Designing a nanobody against a DUF1735 protein

How does a binder cover a surface that mixes oily side chains with charged and polar groups? Burying hydrocarbon is rewarding, but each polar group pulled away from water needs a new partner. Here a nanobody meets that problem on a DUF1735 domain-containing protein from Hymenobacter.

The target sequence is: MNALPKRLLLLLAGLGLLAGCKKDLDTYYTPQNAPGFFNIGILGTTFNTTFATKYGPGKSIPITVAYNQTDNPATVTVFQATKTDSMQVGSYPVSGSFNQTFQTTTQTIPYVVPTTYALNTAVRLDITMTFADGAQRRRRINYTIAN

The starting nanobody is: QVQLVESGGGLVQPGGSLRLSCVASGFTTSNNPFVYYGWFRQAPGKEREGLSRIFYLDGSYTSYSDSVKGRFTISRDNAKNTVYLQMNSLKPEDTAVYYCARYGPNDDDEPEYAYWGQGTQVTVSS

Modelled complex:
Amino acid sequence: MNALPKRLLLLLAGLGLLAGCKKDLDTYYTPQNAPGFFNIGILGTTFNTTFATKYGPGKSIPITVAYNQTDNPATVTVFQATKTDSMQVGSYPVSGSFNQTFQTTTQTIPYVVPTTYALNTAVRLDITMTFADGAQRRRRINYTIAN
Amino acid sequence: QVQLVESGGGLVQPGGSLRLSCVASGFTTSNNPFVYYGWFRQAPGKEREGLSRIFYLDGSYTSYSDSVKGRFTISRDNAKNTVYLQMNSLKPEDTAVYYCARYGPNDDDEPEYAYWGQGTQVTVSS
């Protein structure tokens, strides 16, 4: 039997062929049940009062990414956008280790809030995992530059 | 079925205390570090305000808004799948509907993967 390409298997699983068509947050965030799993978090960050995230210029914001090594993840890229520009600000080969608590591989991606924009600038980060077969998963963080 | 249910609200005098509970049910057992439990409130005519959040099932990381820091304490009992908000030194401006939420940091999924309780009313009468 010919093995399906990993990209096709990820697409079939992502379309819910086995569990229906609708996303389920807990299924999507459960590593063992989500082929092509990729997620992010910023642990220990400052809590804001309106659910909106604010970071000061130059603040170091380590981003934790989580993924399954069995999906052949290859590269994490960080894309930073504002209303007026956008650019890739990082590219990191996968180098994570298995985390027993999370039952998946985790890796920390460095990120520093830019100092070249005015206060109250809205920033969007697109963090993308590219797998060895070229499939991609993207996660997004929005924040506002503020002291 | 996935559910968050708040309880423990009520009427209390200024300076009093209340303890809110949020019972989570129907969620898969996941040690995903990217899931928060948080407490929010909304008073009539105001935007919803984040008060406190807790990471990890063991409760190692907690955060508070400036408006409640020092007065409110978030905690968690993993055996009961329950998150608590201990509210001390209550003031009339704390009057609101209080909501528990389970959510992640990913904005491209935010509206679809944030789970909210139905809320519990807290009234601090002067």

All structures and binding outcomes here are computer predictions, not measurements. Residues are numbered sequentially along each chain, not by an antibody scheme, and CDR1, CDR2 and CDR3 are the binder's variable loops. Each trial edits the best design so far, called the parent.

Is Phe55Leu, in CDR2, favourable or unfavourable for binding? It is predicted to be favourable, and the variant becomes the parent. The starting design has no reliable placement on the target, whereas this one settles with Leu55 against target Leu43 and Phe102. A branched aliphatic side chain may fit this oily patch better than a rigid ring.

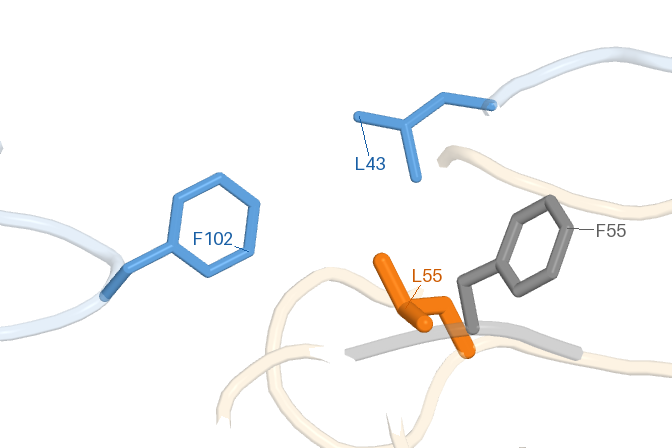
Phe55Leu is shown with the old side chain in gray, the new one in orange, and target Leu43 and Phe102 in blue. Only one of the repeated predictions is pictured each time, with dashes for its possible hydrogen bonds; the text goes by what most predictions agree on, which may be fewer bonds.

Where does Asn31Ser + Tyr103Glu stand relative to the parent? It comes out ahead in predicted binding, and both edits are kept. In CDR1, Asn31 lay against target Gln32, while Ser31 meets target Tyr29 and hydrogen bonds through its backbone to target Asn39. In CDR3, Glu103 gives up the tyrosine's contact with target Phe51. The binder shifts, bringing its Asn32 against target Asn39 and its Tyr61 against target Gly44. Its Glu112 gains a hydrogen bond to target Thr53, and its Tyr115 loses one to target Asp24. Either edit could be behind the gain.

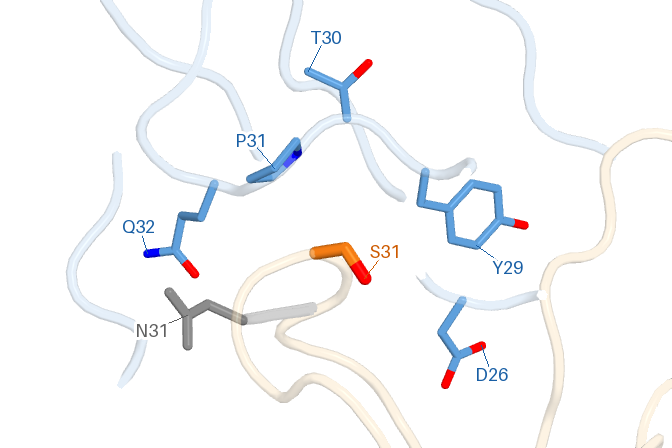
Asn31Ser is shown with target Asp26, Tyr29 and Gln32.

Would one expect Tyr61Ile + Pro105Val to bind less well than the parent? Yes, far weaker binding is predicted, so the parent stays. Tyr61 in CDR2 covered target Leu43 and Gly44, while Pro105 in CDR3 only grazed target Asp26. The variant cannot be placed reliably, which could reflect lost aromatic packing, an altered loop shape or both.

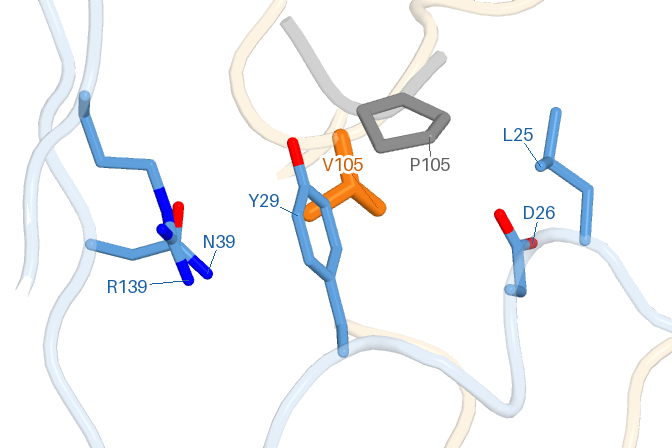
Pro105Val is shown with target Leu25, Asp26 and Tyr29.

Would the nanobody bind better or worse after Pro105Tyr alone? Much worse, by the prediction, and the edit is dropped. The proline's faint contact with target Asp26 hardly explains why no convincing complex remains. Its ring restricts the backbone and may shape CDR3, or there may be no room for tyrosine.

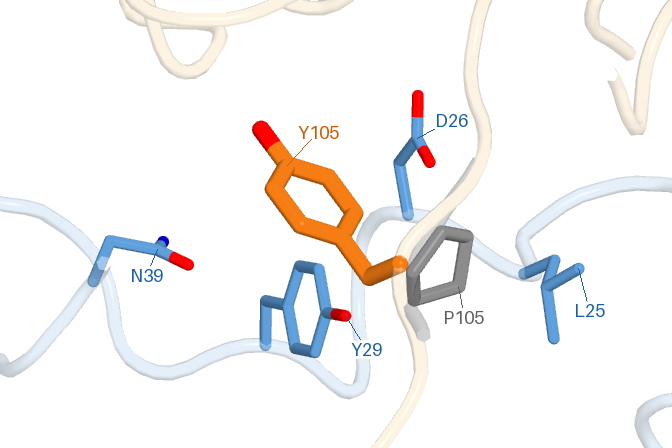
Pro105Tyr is shown with target Leu25, Asp26, Tyr29 and Asn39.

How would you characterise the outcome of Thr28Tyr + Phe34Trp, both in CDR1? Predicted binding is severely impaired, and neither edit is kept. Thr28 only brushed target Asp26 and Thr27, but Phe34 nestled among target Asn39, Ile40, Gly41, Leu43, Thr64, Val65, Ala66 and Phe102. The variant finds no settled position. Tryptophan may be too large for that pocket, though Tyr28 could share the blame.

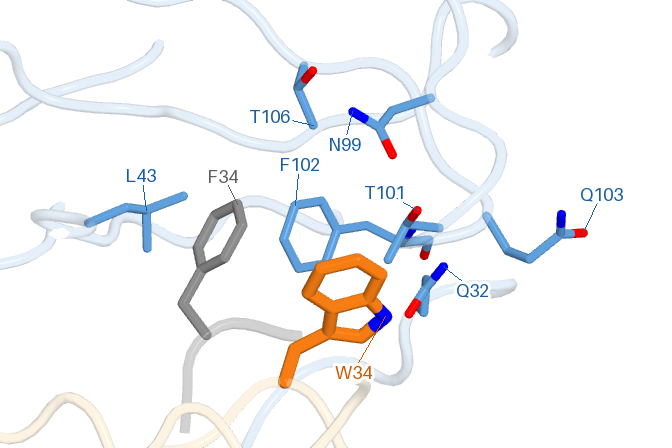
Phe34Trp is shown with target Leu43, Phe102 and Thr106.

Is Arg53Asp + Pro105Trp favourable or unfavourable? It is computed to be strongly unfavourable, and the parent stands. Arg53 in CDR2 lay along target Phe47 and hydrogen bonded to the backbone of target Thr45. Aspartate shortens that side chain and reverses its charge, while tryptophan adds bulk where the proline skimmed target Asp26. Either might explain why no dependable complex emerges.

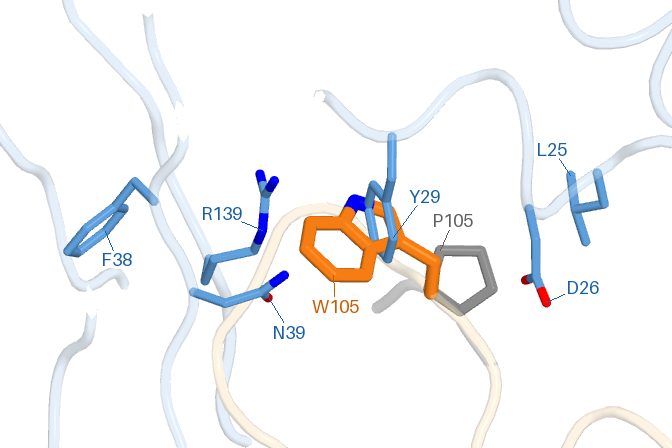
Pro105Trp is shown with target Leu25, Asp26, Tyr29 and Phe38.

Where does Ser31Asp + Pro33Leu, in CDR1, stand against the parent? It falls behind in predicted binding and is set aside. Leu33 keeps the proline's contacts with target Phe37 and Phe102, but Asp31 loses the serine's hold on target Tyr29 and Asn39. As the binder shifts, its Asn32 leaves target Asn39 and its Phe34 leaves target Val65. New hydrogen bonds, from binder Asn106 to the backbone of target Ile40 and from binder Asp109 to target Asn142, apparently do not compensate.

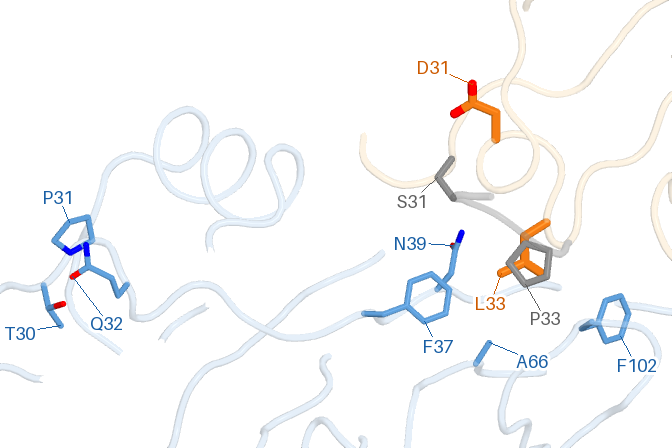
Ser31Asp + Pro33Leu is shown with target Gln32, Phe37, Asn39 and Phe102.

Would one expect Gly26Thr + Thr29Ser, in CDR1, to bind less well than the parent? No, better binding is expected, and both edits carry forward. Neither old residue had a lasting target contact, nor does Thr26, but Ser29 hydrogen bonds to target Asp26. Binder Ser31 now bonds to that aspartate's backbone and binder Asp108 rests against target Arg140, although binder Phe34 loses target Asn39. The added hydrogen bonds plausibly help, but neither edit is tested alone.

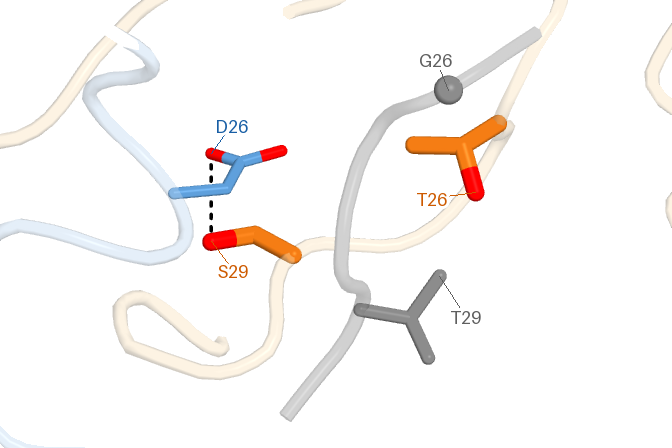
Gly26Thr + Thr29Ser is shown with target Asp26.

Would binding be better or worse after Phe34Ile + Arg53Leu? Far worse, as modelled, so the parent is retained. Phe34 filled the pocket around target Leu43 and Phe102, and Arg53 met target Phe47 and, in this parent, the backbone of target Thr46. The variant sits elsewhere, with Ile34 against target Ala81, Thr82, Lys83, Ala122 and Arg124, and Leu53 without a steady partner. Hydrophobicity alone seems insufficient at one or both positions.

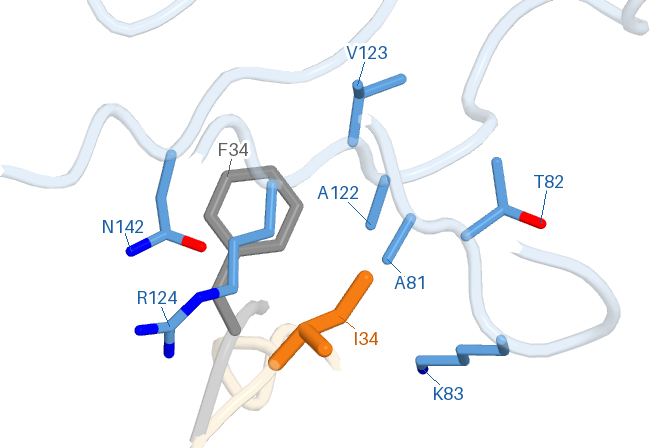
Phe34Ile is shown with target Ala81, Thr82, Lys83, Ala122 and Arg124.

How would you describe the effect of Ser29Phe + Asn106Asp? Predicted binding is impaired, and the pair is discarded. Phe29 cannot make the serine's hydrogen bond to target Asp26. In CDR3, Asn106 bonded to the backbones of target Ile40 and Arg140, while Asp106 holds neither, perhaps because its side chain lacks a hydrogen bond donor. The binder shifts, and its Ser30 and Ser31 lose contacts with target Gln32, Asp26 and Tyr29.

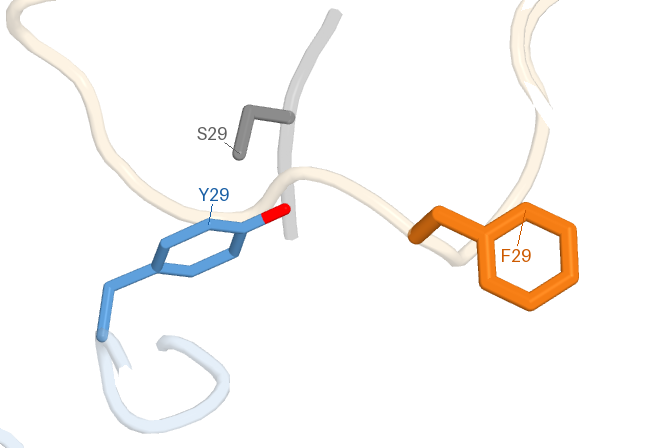
Ser29Phe is shown with target Tyr29.

Is Pro105Tyr favourable or unfavourable in the present parent? It is predicted to be highly unfavourable and is again dropped. Here the proline rests against target Leu25 and Tyr29, and replacing it leaves no credible placement. Lost packing may now add to a disturbed loop.

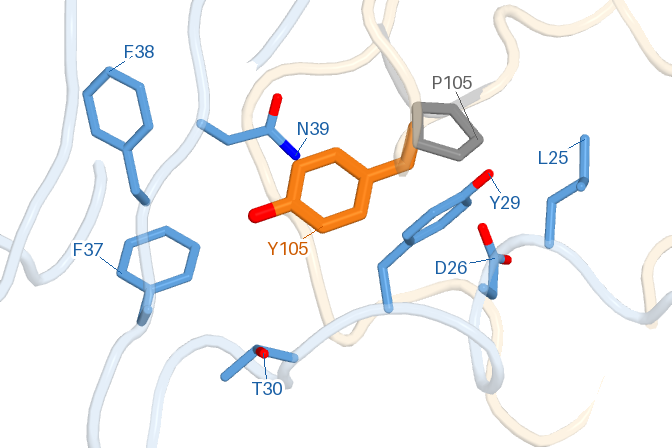
Pro105Tyr is shown with target Leu25, Tyr29 and Phe37.

Where does Tyr113Phe, in CDR3, stand relative to the parent? It trails in computed binding and is not kept. Removing the hydroxyl ends a marginal contact with target Phe47. In CDR1, Pro33 gains target Asn39, but Ser29, Ser30 and Ser31 lose hydrogen bonds to target Asp26 and Gln32. The contacts do not explain how the change reaches that loop.

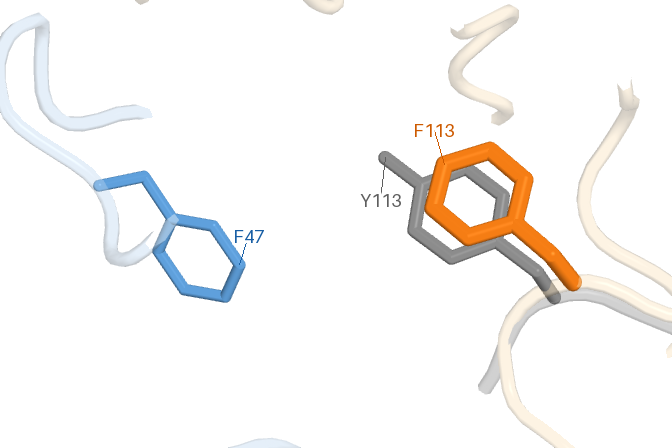
Tyr113Phe is shown with target Phe47.

Is the Leu55Ala variant expected to bind less well than the parent? Yes, much weaker binding is predicted, and leucine stays. The variant has no trustworthy placement, probably because a methyl group cannot reach across target Leu43 and Phe102. Since phenylalanine also fared worse than leucine, an intermediate size seems to suit this patch.

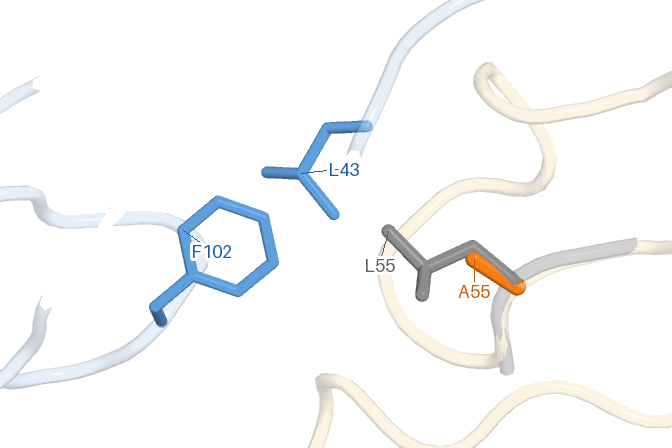
Leu55Ala is shown with target Leu43 and Phe102.

Would the nanobody bind better or worse after Ser29Asn + Tyr115Met? Worse, according to the prediction, so the parent remains. Asn29 loses the hydrogen bond to target Asp26, and Met115 in CDR3 loses the tyrosine's bonds to the backbone of target Leu25 and Asp26. Binder Phe34 regains target Asn39, seemingly too little to offset the missing hydroxyls.

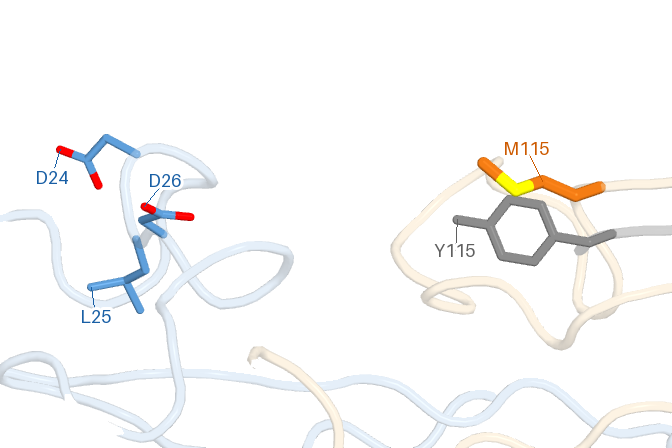
Tyr115Met is shown with target Asp24, Leu25 and Asp26.

How would you characterise the outcome of Phe34Leu + Pro105Ile? Modelled binding is greatly impaired, and both edits are dropped. With no reliable complex to inspect, one can only infer that leucine underfills the pocket around target Leu43 and Phe102, or that isoleucine distorts the loop beside target Leu25 and Tyr29.

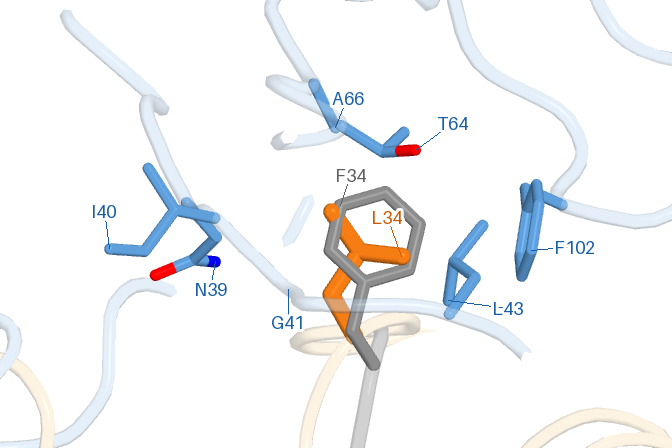
Phe34Leu is shown with target Ile40, Leu43, Ala66 and Phe102.

Is Arg53Leu + Tyr113Leu favourable or unfavourable? It is predicted to be very unfavourable, leaving the parent unchanged. Leucine cannot reproduce the arginine's hydrogen bond to the backbone of target Thr46, and both edits replace neighbours of target Phe47, though Tyr113 scarcely reached it. Either change may contribute to the loss of a well-defined complex.

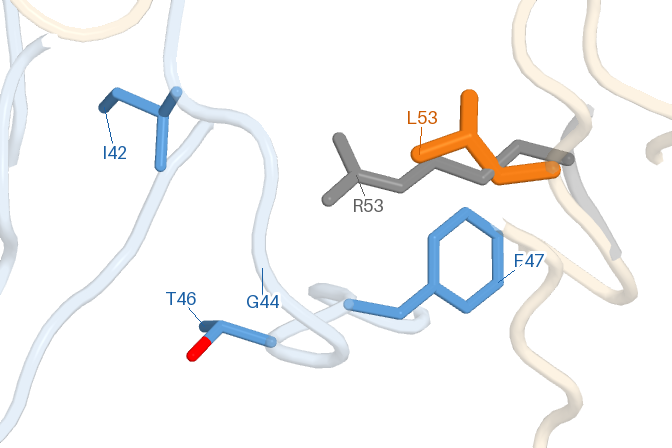
Arg53Leu is shown with target Ile42, Gly44, Thr46 and Phe47.

The best design overall carries Gly26Thr + Thr29Ser + Asn31Ser + Phe55Leu + Tyr103Glu. It is predicted to bind far better than the start, with moderate confidence in its interface.

Its sequence is: QVQLVESGGGLVQPGGSLRLSCVASTFTSSSNPFVYYGWFRQAPGKEREGLSRILYLDGSYTSYSDSVKGRFTISRDNAKNTVYLQMNSLKPEDTAVYYCAREGPNDDDEPEYAYWGQGTQVTVSS

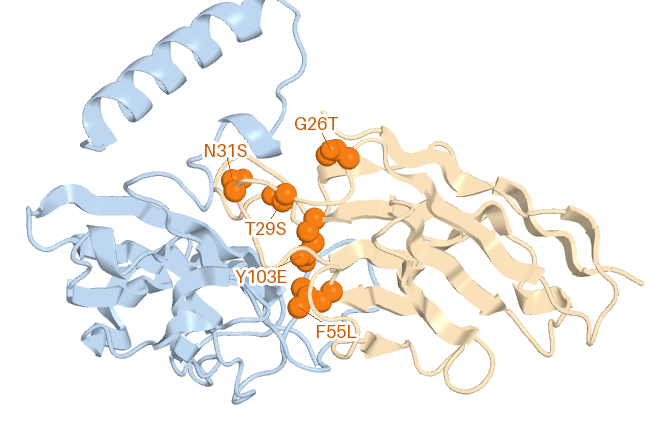
The whole complex is shown with the target in pale blue, the binder in pale orange, and side chains that differ from the start as orange spheres.

What, then, does this target want from a binder? The predictions favour a closely fitted hydrophobic centre, with binder Phe34 and Leu55 against target Leu43 and Phe102, and binder Pro105 beside target Leu25 and Tyr29. Single edits support the medium-sized leucine and the compact proline, while the case for the phenyl ring rests on its contacts and on paired edits.

Around that centre, they favour hydrogen bonding side chains, again judged from paired edits: small serines at binder positions 29 and 31 and a tyrosine at 115 near target Asp26, an amide at 106 for the backbone of target Ile40, and a long arginine at 53 beside target Thr46 and Phe47. The modelled complex also has salt bridges, untested by any edit, from binder Arg102 to target Asp26, binder Asp108 to target Arg138 and Arg140, and binder Glu110 to target Lys23.

The predictions argue against resizing the central hydrophobic residues, replacing binder Pro105, or stripping hydrogen bond donors from the rim, even the hydroxyl of binder Tyr113, a residue that hardly meets the target.